Changes to a nanobody against a divergent AAA domain protein

Target, a divergent AAA domain protein from Coriobacteriia: MQLPLDNNDPGFFAEADENQYFDRKSARLNPKETARHICAFANASGGKLVIGIEDDGTVTGFKRGGARSIEEFEQAALAGCEPVPEVHPARIPVTNSRGEDDRILVLEISPSSGHVISRRSDKAVFLR

Starting nanobody, numbered sequentially: QVQLVESGGGLVQAGGSLRLSCTASGYTSSIRSLAWYRQAPGKERELVAAILRSGNTAYADSVKGRFTISRDNTKNTVSLQMDSLKPEDTAVYYCNARVYNRGRRRSERFWGQGTQVTVSS

This is the structural model for those sequences.
């Protein structure tokens, strides 16, 4: 299924099926796993990694318990990938599943040009 | 299992309106979203509009401002108000319910039979 990659509608991210160009993750995602996903997208065809939506499509945002900071995710490529891939973050306002004003984060990851991206912590390489 | 019953399709002149309705039955407490998809001849089935359990909505860019999805959670009914219809909206419209299966850790989708919408110029 084709995801309209230029559509940042939060309901669309909650509804669409995940594929090679699109994943969604809880804001509880730890830094090593965040870096793994960024590396995998960059080593493949790029895509969008959306933070703040559960596997079941529930929009939990960043106000849920155990959420890491949105800034940590925005810096995840710099902190966790080598060489640093091109990532374009966007914060998207939402109403979360508790009815609160919240946000999700879209990380648009460009495919790497001519370099293999590794995770900085262990030098591992991930593909999609 | 979730069963879906659709109504409201038909033939309409360009610029006109139609309202589609779909009622879900069965294990409806597991539904995470209700949605309308459409498929024109020779094209892939595409999302038109969805409404999540939370009330969040999504719309295809081609229908924003013209179509409105709404739901009645007490009856598990989703409606699509389609205004300012264009010939390009001609398609079979399918109701869809998305359920998350915790045991399989994946979404499952249930589909209605489809209802034809034809917009004449």

All structures and binding effects described here were computed, not measured.

1. For the binder carrying R98Y in CDR3, predicted association with the target was strongly disfavored relative to the starting design. Arg98 had hydrogen bonded to the backbone of target Ala14 and Asp56 and formed a salt bridge with Glu15. With tyrosine there, the nanobody could not be placed reliably. A neutral, rigid ring probably could not replace a flexible cation with several hydrogen bond donors. The starting design remained the parent.

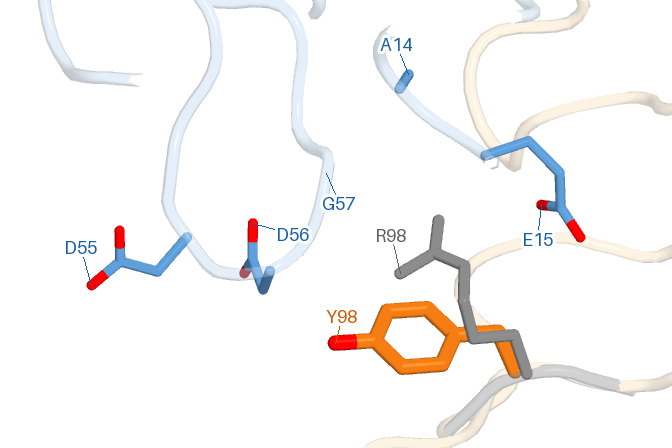
R98Y overlaid on the parent's pose, with the old side chain gray, the new one orange, and target Ala14, Glu15, Asp55, Asp56 and Gly57 blue. These views use one predicted model apiece and draw its polar contacts as dashes; only those that persist from model to model count as bonds in the text.

2. With T57Q in CDR2, modelled binding came out about equal to the parent's. Threonine had only grazed target Asp9 and Gly11, and glutamine did the same. The longer polar side chain apparently found no partner, and the change was not kept.

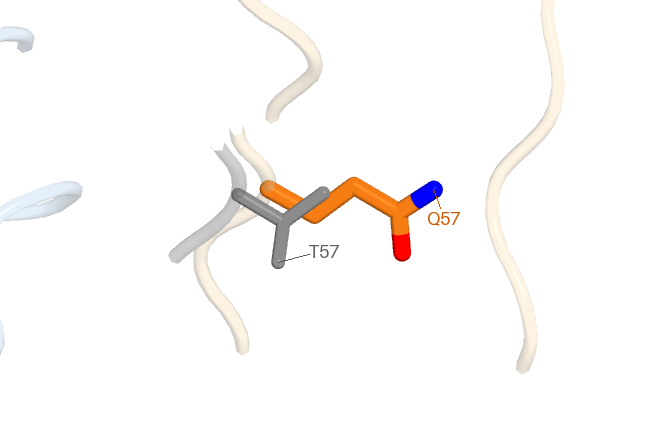
T57Q, with no target residue near enough to be drawn.

3. The prediction for T57S was that binding stayed flat. Serine made no consistent target contact, and two hydrogen bonds disappeared elsewhere, from binder Tyr37 to target Glu15 and from binder Asn56 to the backbone of target Thr95. Those losses carried no evident cost. Together with the glutamine result, this suggested that the side chain at 57 mattered little. Thr57 stayed.

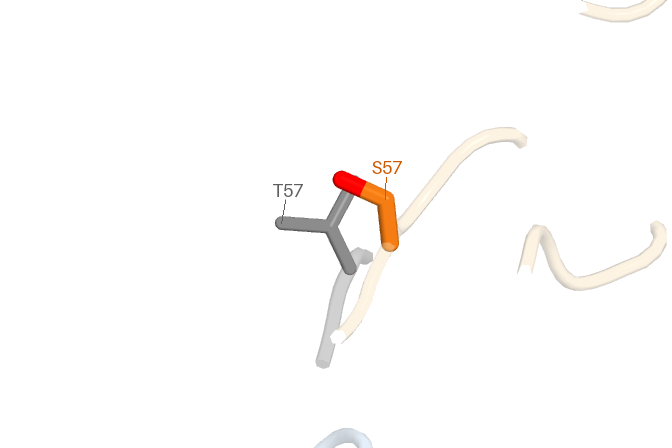
T57S, with no target residue within drawing range.

4. Computed binding after R98H deteriorated sharply. No dependable binding geometry emerged to replace the contacts of Arg98 with target Ala14, Glu15 and Asp56. Histidine is shorter than arginine and mostly uncharged at neutral pH, so, as with tyrosine, the likely problem was a ring where a long, positive side chain had been. The change was dropped.

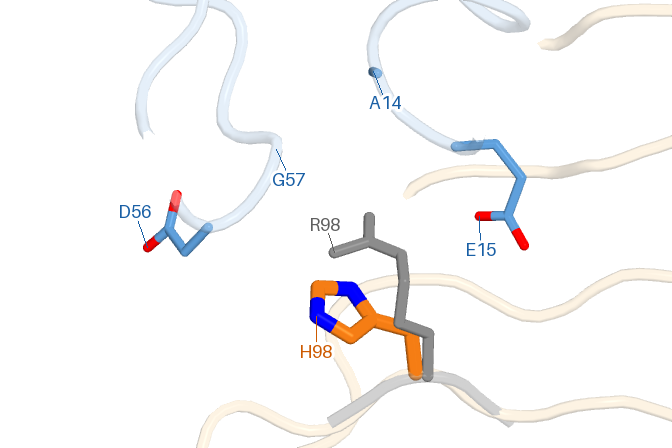
R98H overlaid on the parent's pose, beside target Ala14, Glu15, Asp56 and Gly57.

5. Predicted affinity for the R32T variant went up. This CDR1 arginine had formed a salt bridge with target Asp56, which threonine only brushed. Elsewhere, binder Arg105 gained a salt bridge with target Asp55, and binder Arg98 gained a hydrogen bond to the backbone of target Glu15. Removing one bulky cation may have let CDR3 settle better against the acidic loop. This variant became the parent.

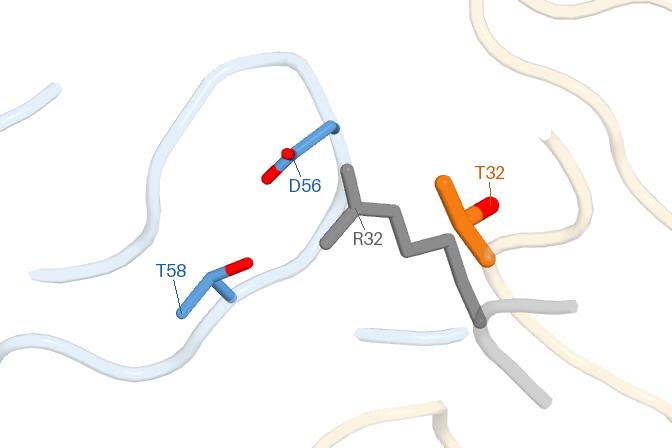
R32T with target Asp56 and Thr58.

6. For the binder carrying Y100R in CDR3, association was predicted to be far less favorable than for the parent. Tyr100 had lain against target Asp55 and Asp56, whereas the arginine variant had no convincing placement. A cation beside two aspartates looks attractive on paper, but this spot seemed to need the broad packing face of a ring more than another charge. Tyr100 was retained.

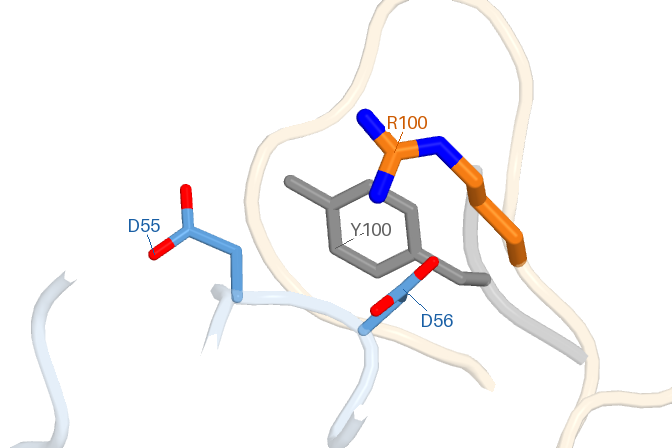
Y100R overlaid on the parent's pose, beside target Asp55 and Asp56.

7. With R98K, predicted binding came out stronger than for the parent. Arginine had been hydrogen bonding to the backbone of target Ala14, Glu15 and Asp56. Lysine bonded to the backbone of Ala14, Glu15 and Ala16 and formed a salt bridge with Asp17, although it too sat near the target's positive Arg24. Its compact ammonium group may have fitted the carbonyls at the end of the helix better. CDR2 also gained contacts: binder Leu52 and Asn56 met target Gly11 and Pro10, respectively, and binder Thr57 made a backbone-to-backbone hydrogen bond with Gly11. R98K was carried forward.

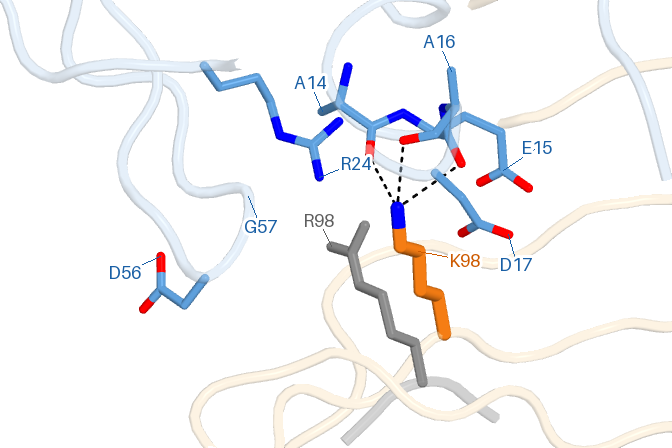
R98K among target Ala14, Glu15, Ala16, Asp17, Arg24 and Asp56.

8. For A58I and Y59H, made together in CDR2, the prediction was that binding went up. Ile58 kept alanine's packing against target Gly11 and Phe12 and also reached Glu15. Tyr59 had made backbone hydrogen bonds with target Asn7 and Asp9, while His59 merely skimmed Phe12. Binder Leu47 moved from target Glu15 to Phe12, and binder Leu52 loosened from Gly11 and Ala14. Fuller hydrophobic coverage of the helix was a plausible explanation, but neither change was tested alone. Both entered the parent.

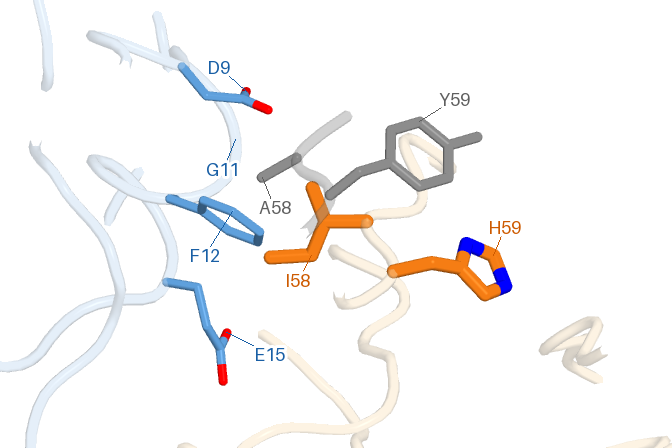
A58I and Y59H with target Asp9, Gly11, Phe12 and Glu15.

9. Modelled binding after L52G in CDR2 deteriorated greatly. Leucine had been in only light contact with target Gly11, Ala14 and Glu15, and glycine made no lasting contact. So small a loss did not explain the size of the drop. Glycine may have made the loop too flexible or removed support for its neighbors. Leu52 stayed.

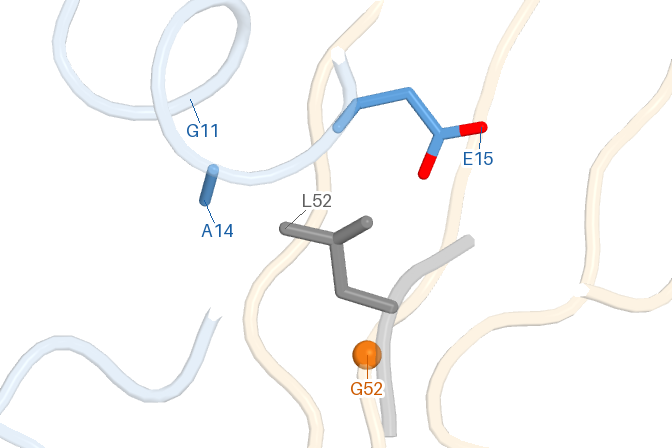
L52G with target Gly11, Ala14 and Glu15.

10. Predicted affinity for the R53D variant stayed about the same. This CDR2 arginine had sat at the fringe of target Asp56, and aspartate had no regular partner. That even a charge reversal was tolerated suggested the position lay outside the working interface. The parent was unchanged.

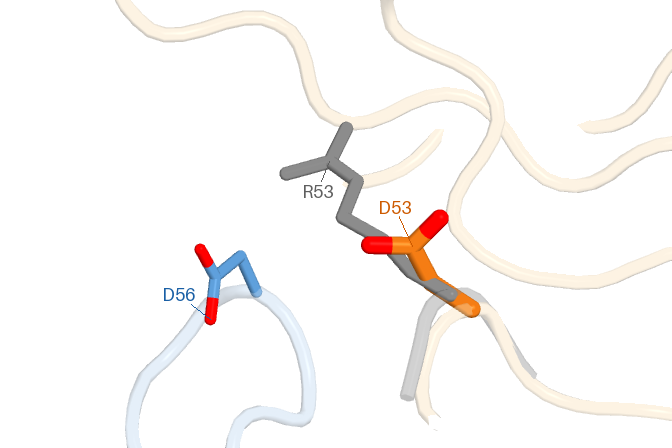
R53D with target Asp56.

11. For the binder carrying R109S in CDR3, computed association was heavily disfavored relative to the parent. Arg109 had formed salt bridges with target Glu15 and Asp17, hydrogen bonded to the Glu15 backbone and rested against Asp17. The serine variant gave no trustworthy complex, presumably because a short, neutral side chain could neither reach nor pair with the two acids. Arg109 was kept.

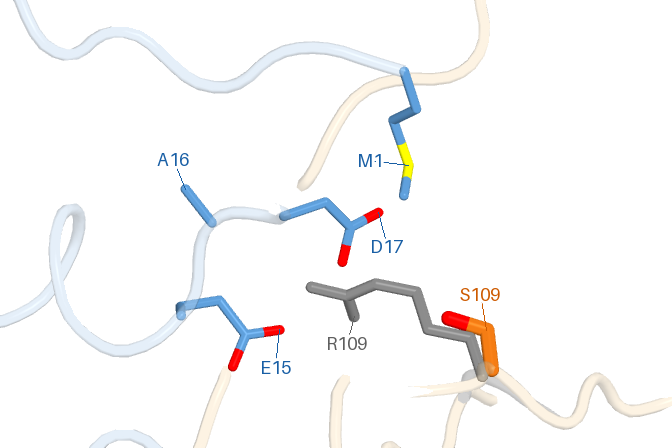
R109S overlaid on the parent's pose, beside target Met1, Glu15, Ala16 and Asp17.

12. With Y100F, expected binding came out level with the parent's. Phenylalanine lay against target Asp55 and Asp56 just as tyrosine had. The hydroxyl therefore seemed dispensable, with the ring doing the work, which also fitted the arginine result. The change was not adopted.

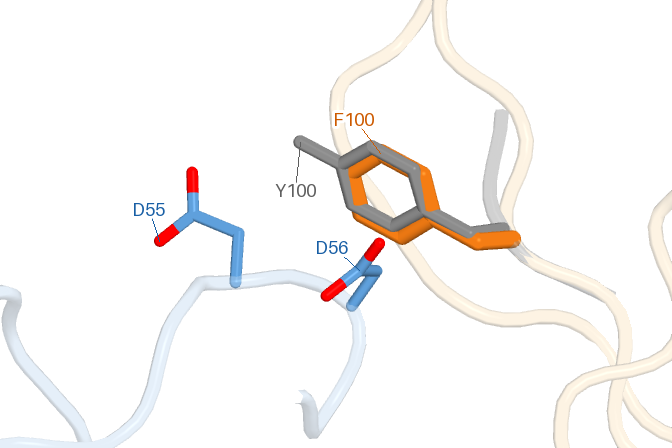
Y100F with target Asp55 and Asp56.

13. The prediction for I58V with Y100L was that binding went far down. Val58 still packed against target Gly11 and Phe12 but no longer against Glu15, which binder Leu47 picked up. Leu100 retained target Asp56 but lost Asp55, and the salt bridge from binder Arg105 to Asp55 also vanished. Losing the ring may have weakened the hold on the acidic loop, though the effects of the two changes could not be separated. Neither was kept.

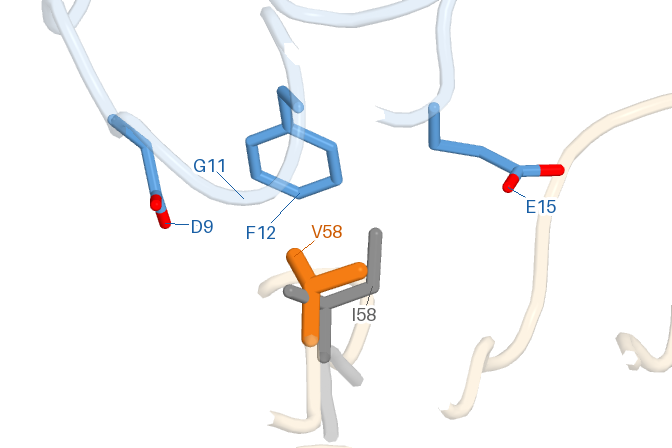
I58V with target Asp9, Gly11, Phe12 and Glu15.

14. Predicted binding after S54D and I58F, both in CDR2, remained comparable to the parent's. Where Ser54 had lacked a stable contact, Asp54 hydrogen bonded to the backbone of target Val59 and leaned on target Ser97. Phe58 held on to target Gly11 and Phe12 but traded Glu15 for Asp9. The nanobody shifted, bringing its Leu47 onto target Glu15 and its Leu52 onto Ala14, while its Tyr37 and Trp111 came off target Met1. Gains and losses seemed to cancel, and the parent stood.

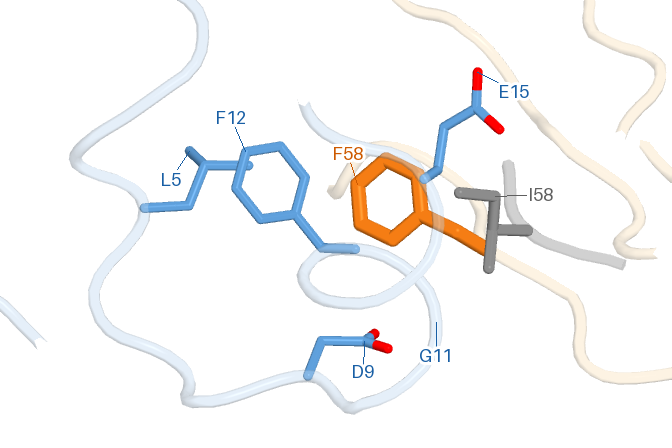
I58F with target Leu5, Asp9, Gly11, Phe12 and Glu15.

15. Predicted affinity for the variant with A50Q in CDR2 and N96F in CDR3 went down steeply. Ala50 had packed against target Glu15, and Asn96 had just reached the same residue. With both enlarged, no reliable bound arrangement was found. Crowding around Glu15 was a reasonable inference, but either change or both could have been responsible, and both were discarded.

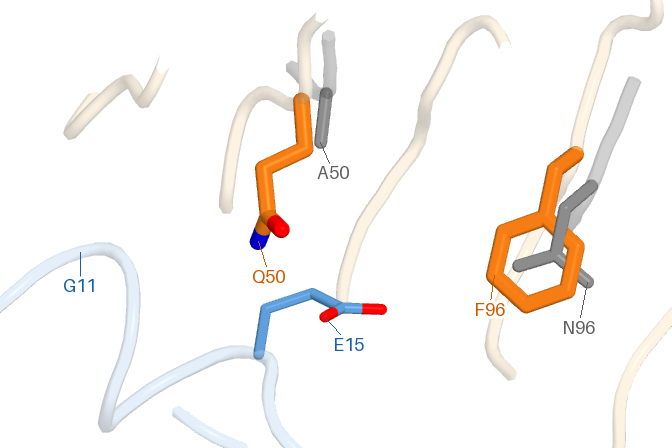
A50Q and N96F with target Gly11 and Glu15.

The best design overall was variant 8, which carried R32T, A58I, Y59H and R98K. It was predicted to bind far better than the starting nanobody, with a confidently modelled interface.

Final sequence: QVQLVESGGGLVQAGGSLRLSCTASGYTSSITSLAWYRQAPGKERELVAAILRSGNTIHADSVKGRFTISRDNTKNTVSLQMDSLKPEDTAVYYCNAKVYNRGRRRSERFWGQGTQVTVSS

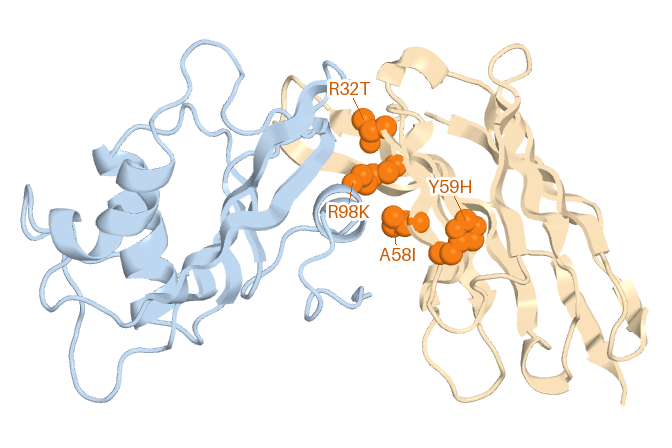
The whole final complex, with the target pale blue, the binder pale orange and the side chains that differ from the start as orange spheres.

The predictions favored a binder that surrounded target Glu15 and also held the Asp55 and Asp56 loop. Two long cations in CDR3 were central: Lys98, preferred over arginine, bonded to the target backbone at Ala14 and Glu15, and Arg109 paired with Glu15 and Asp17. Binder Ser33 and Tyr37 added hydrogen bonds to Glu15, and the small Ala50 packed against it. The acidic loop was best served by an aromatic ring at binder position 100, either tyrosine or phenylalanine, alongside the salt bridge from Arg105. Hydrophobic side chains completed the site, with binder Ile58 and Leu47 over target Phe12, and binder Tyr37 and Trp111 against target Met1.

Placement of charge seemed to count for more than its amount, since threonine was preferred to arginine at binder position 32 and reversing the charge at 53 made little difference. Position 57 was also tolerant. The predictions argued against rings at 98, arginine at 100, a short neutral residue at 109 and glycine at 52, and, as pairs, against shrinking 58 and 100 or enlarging 50 and 96.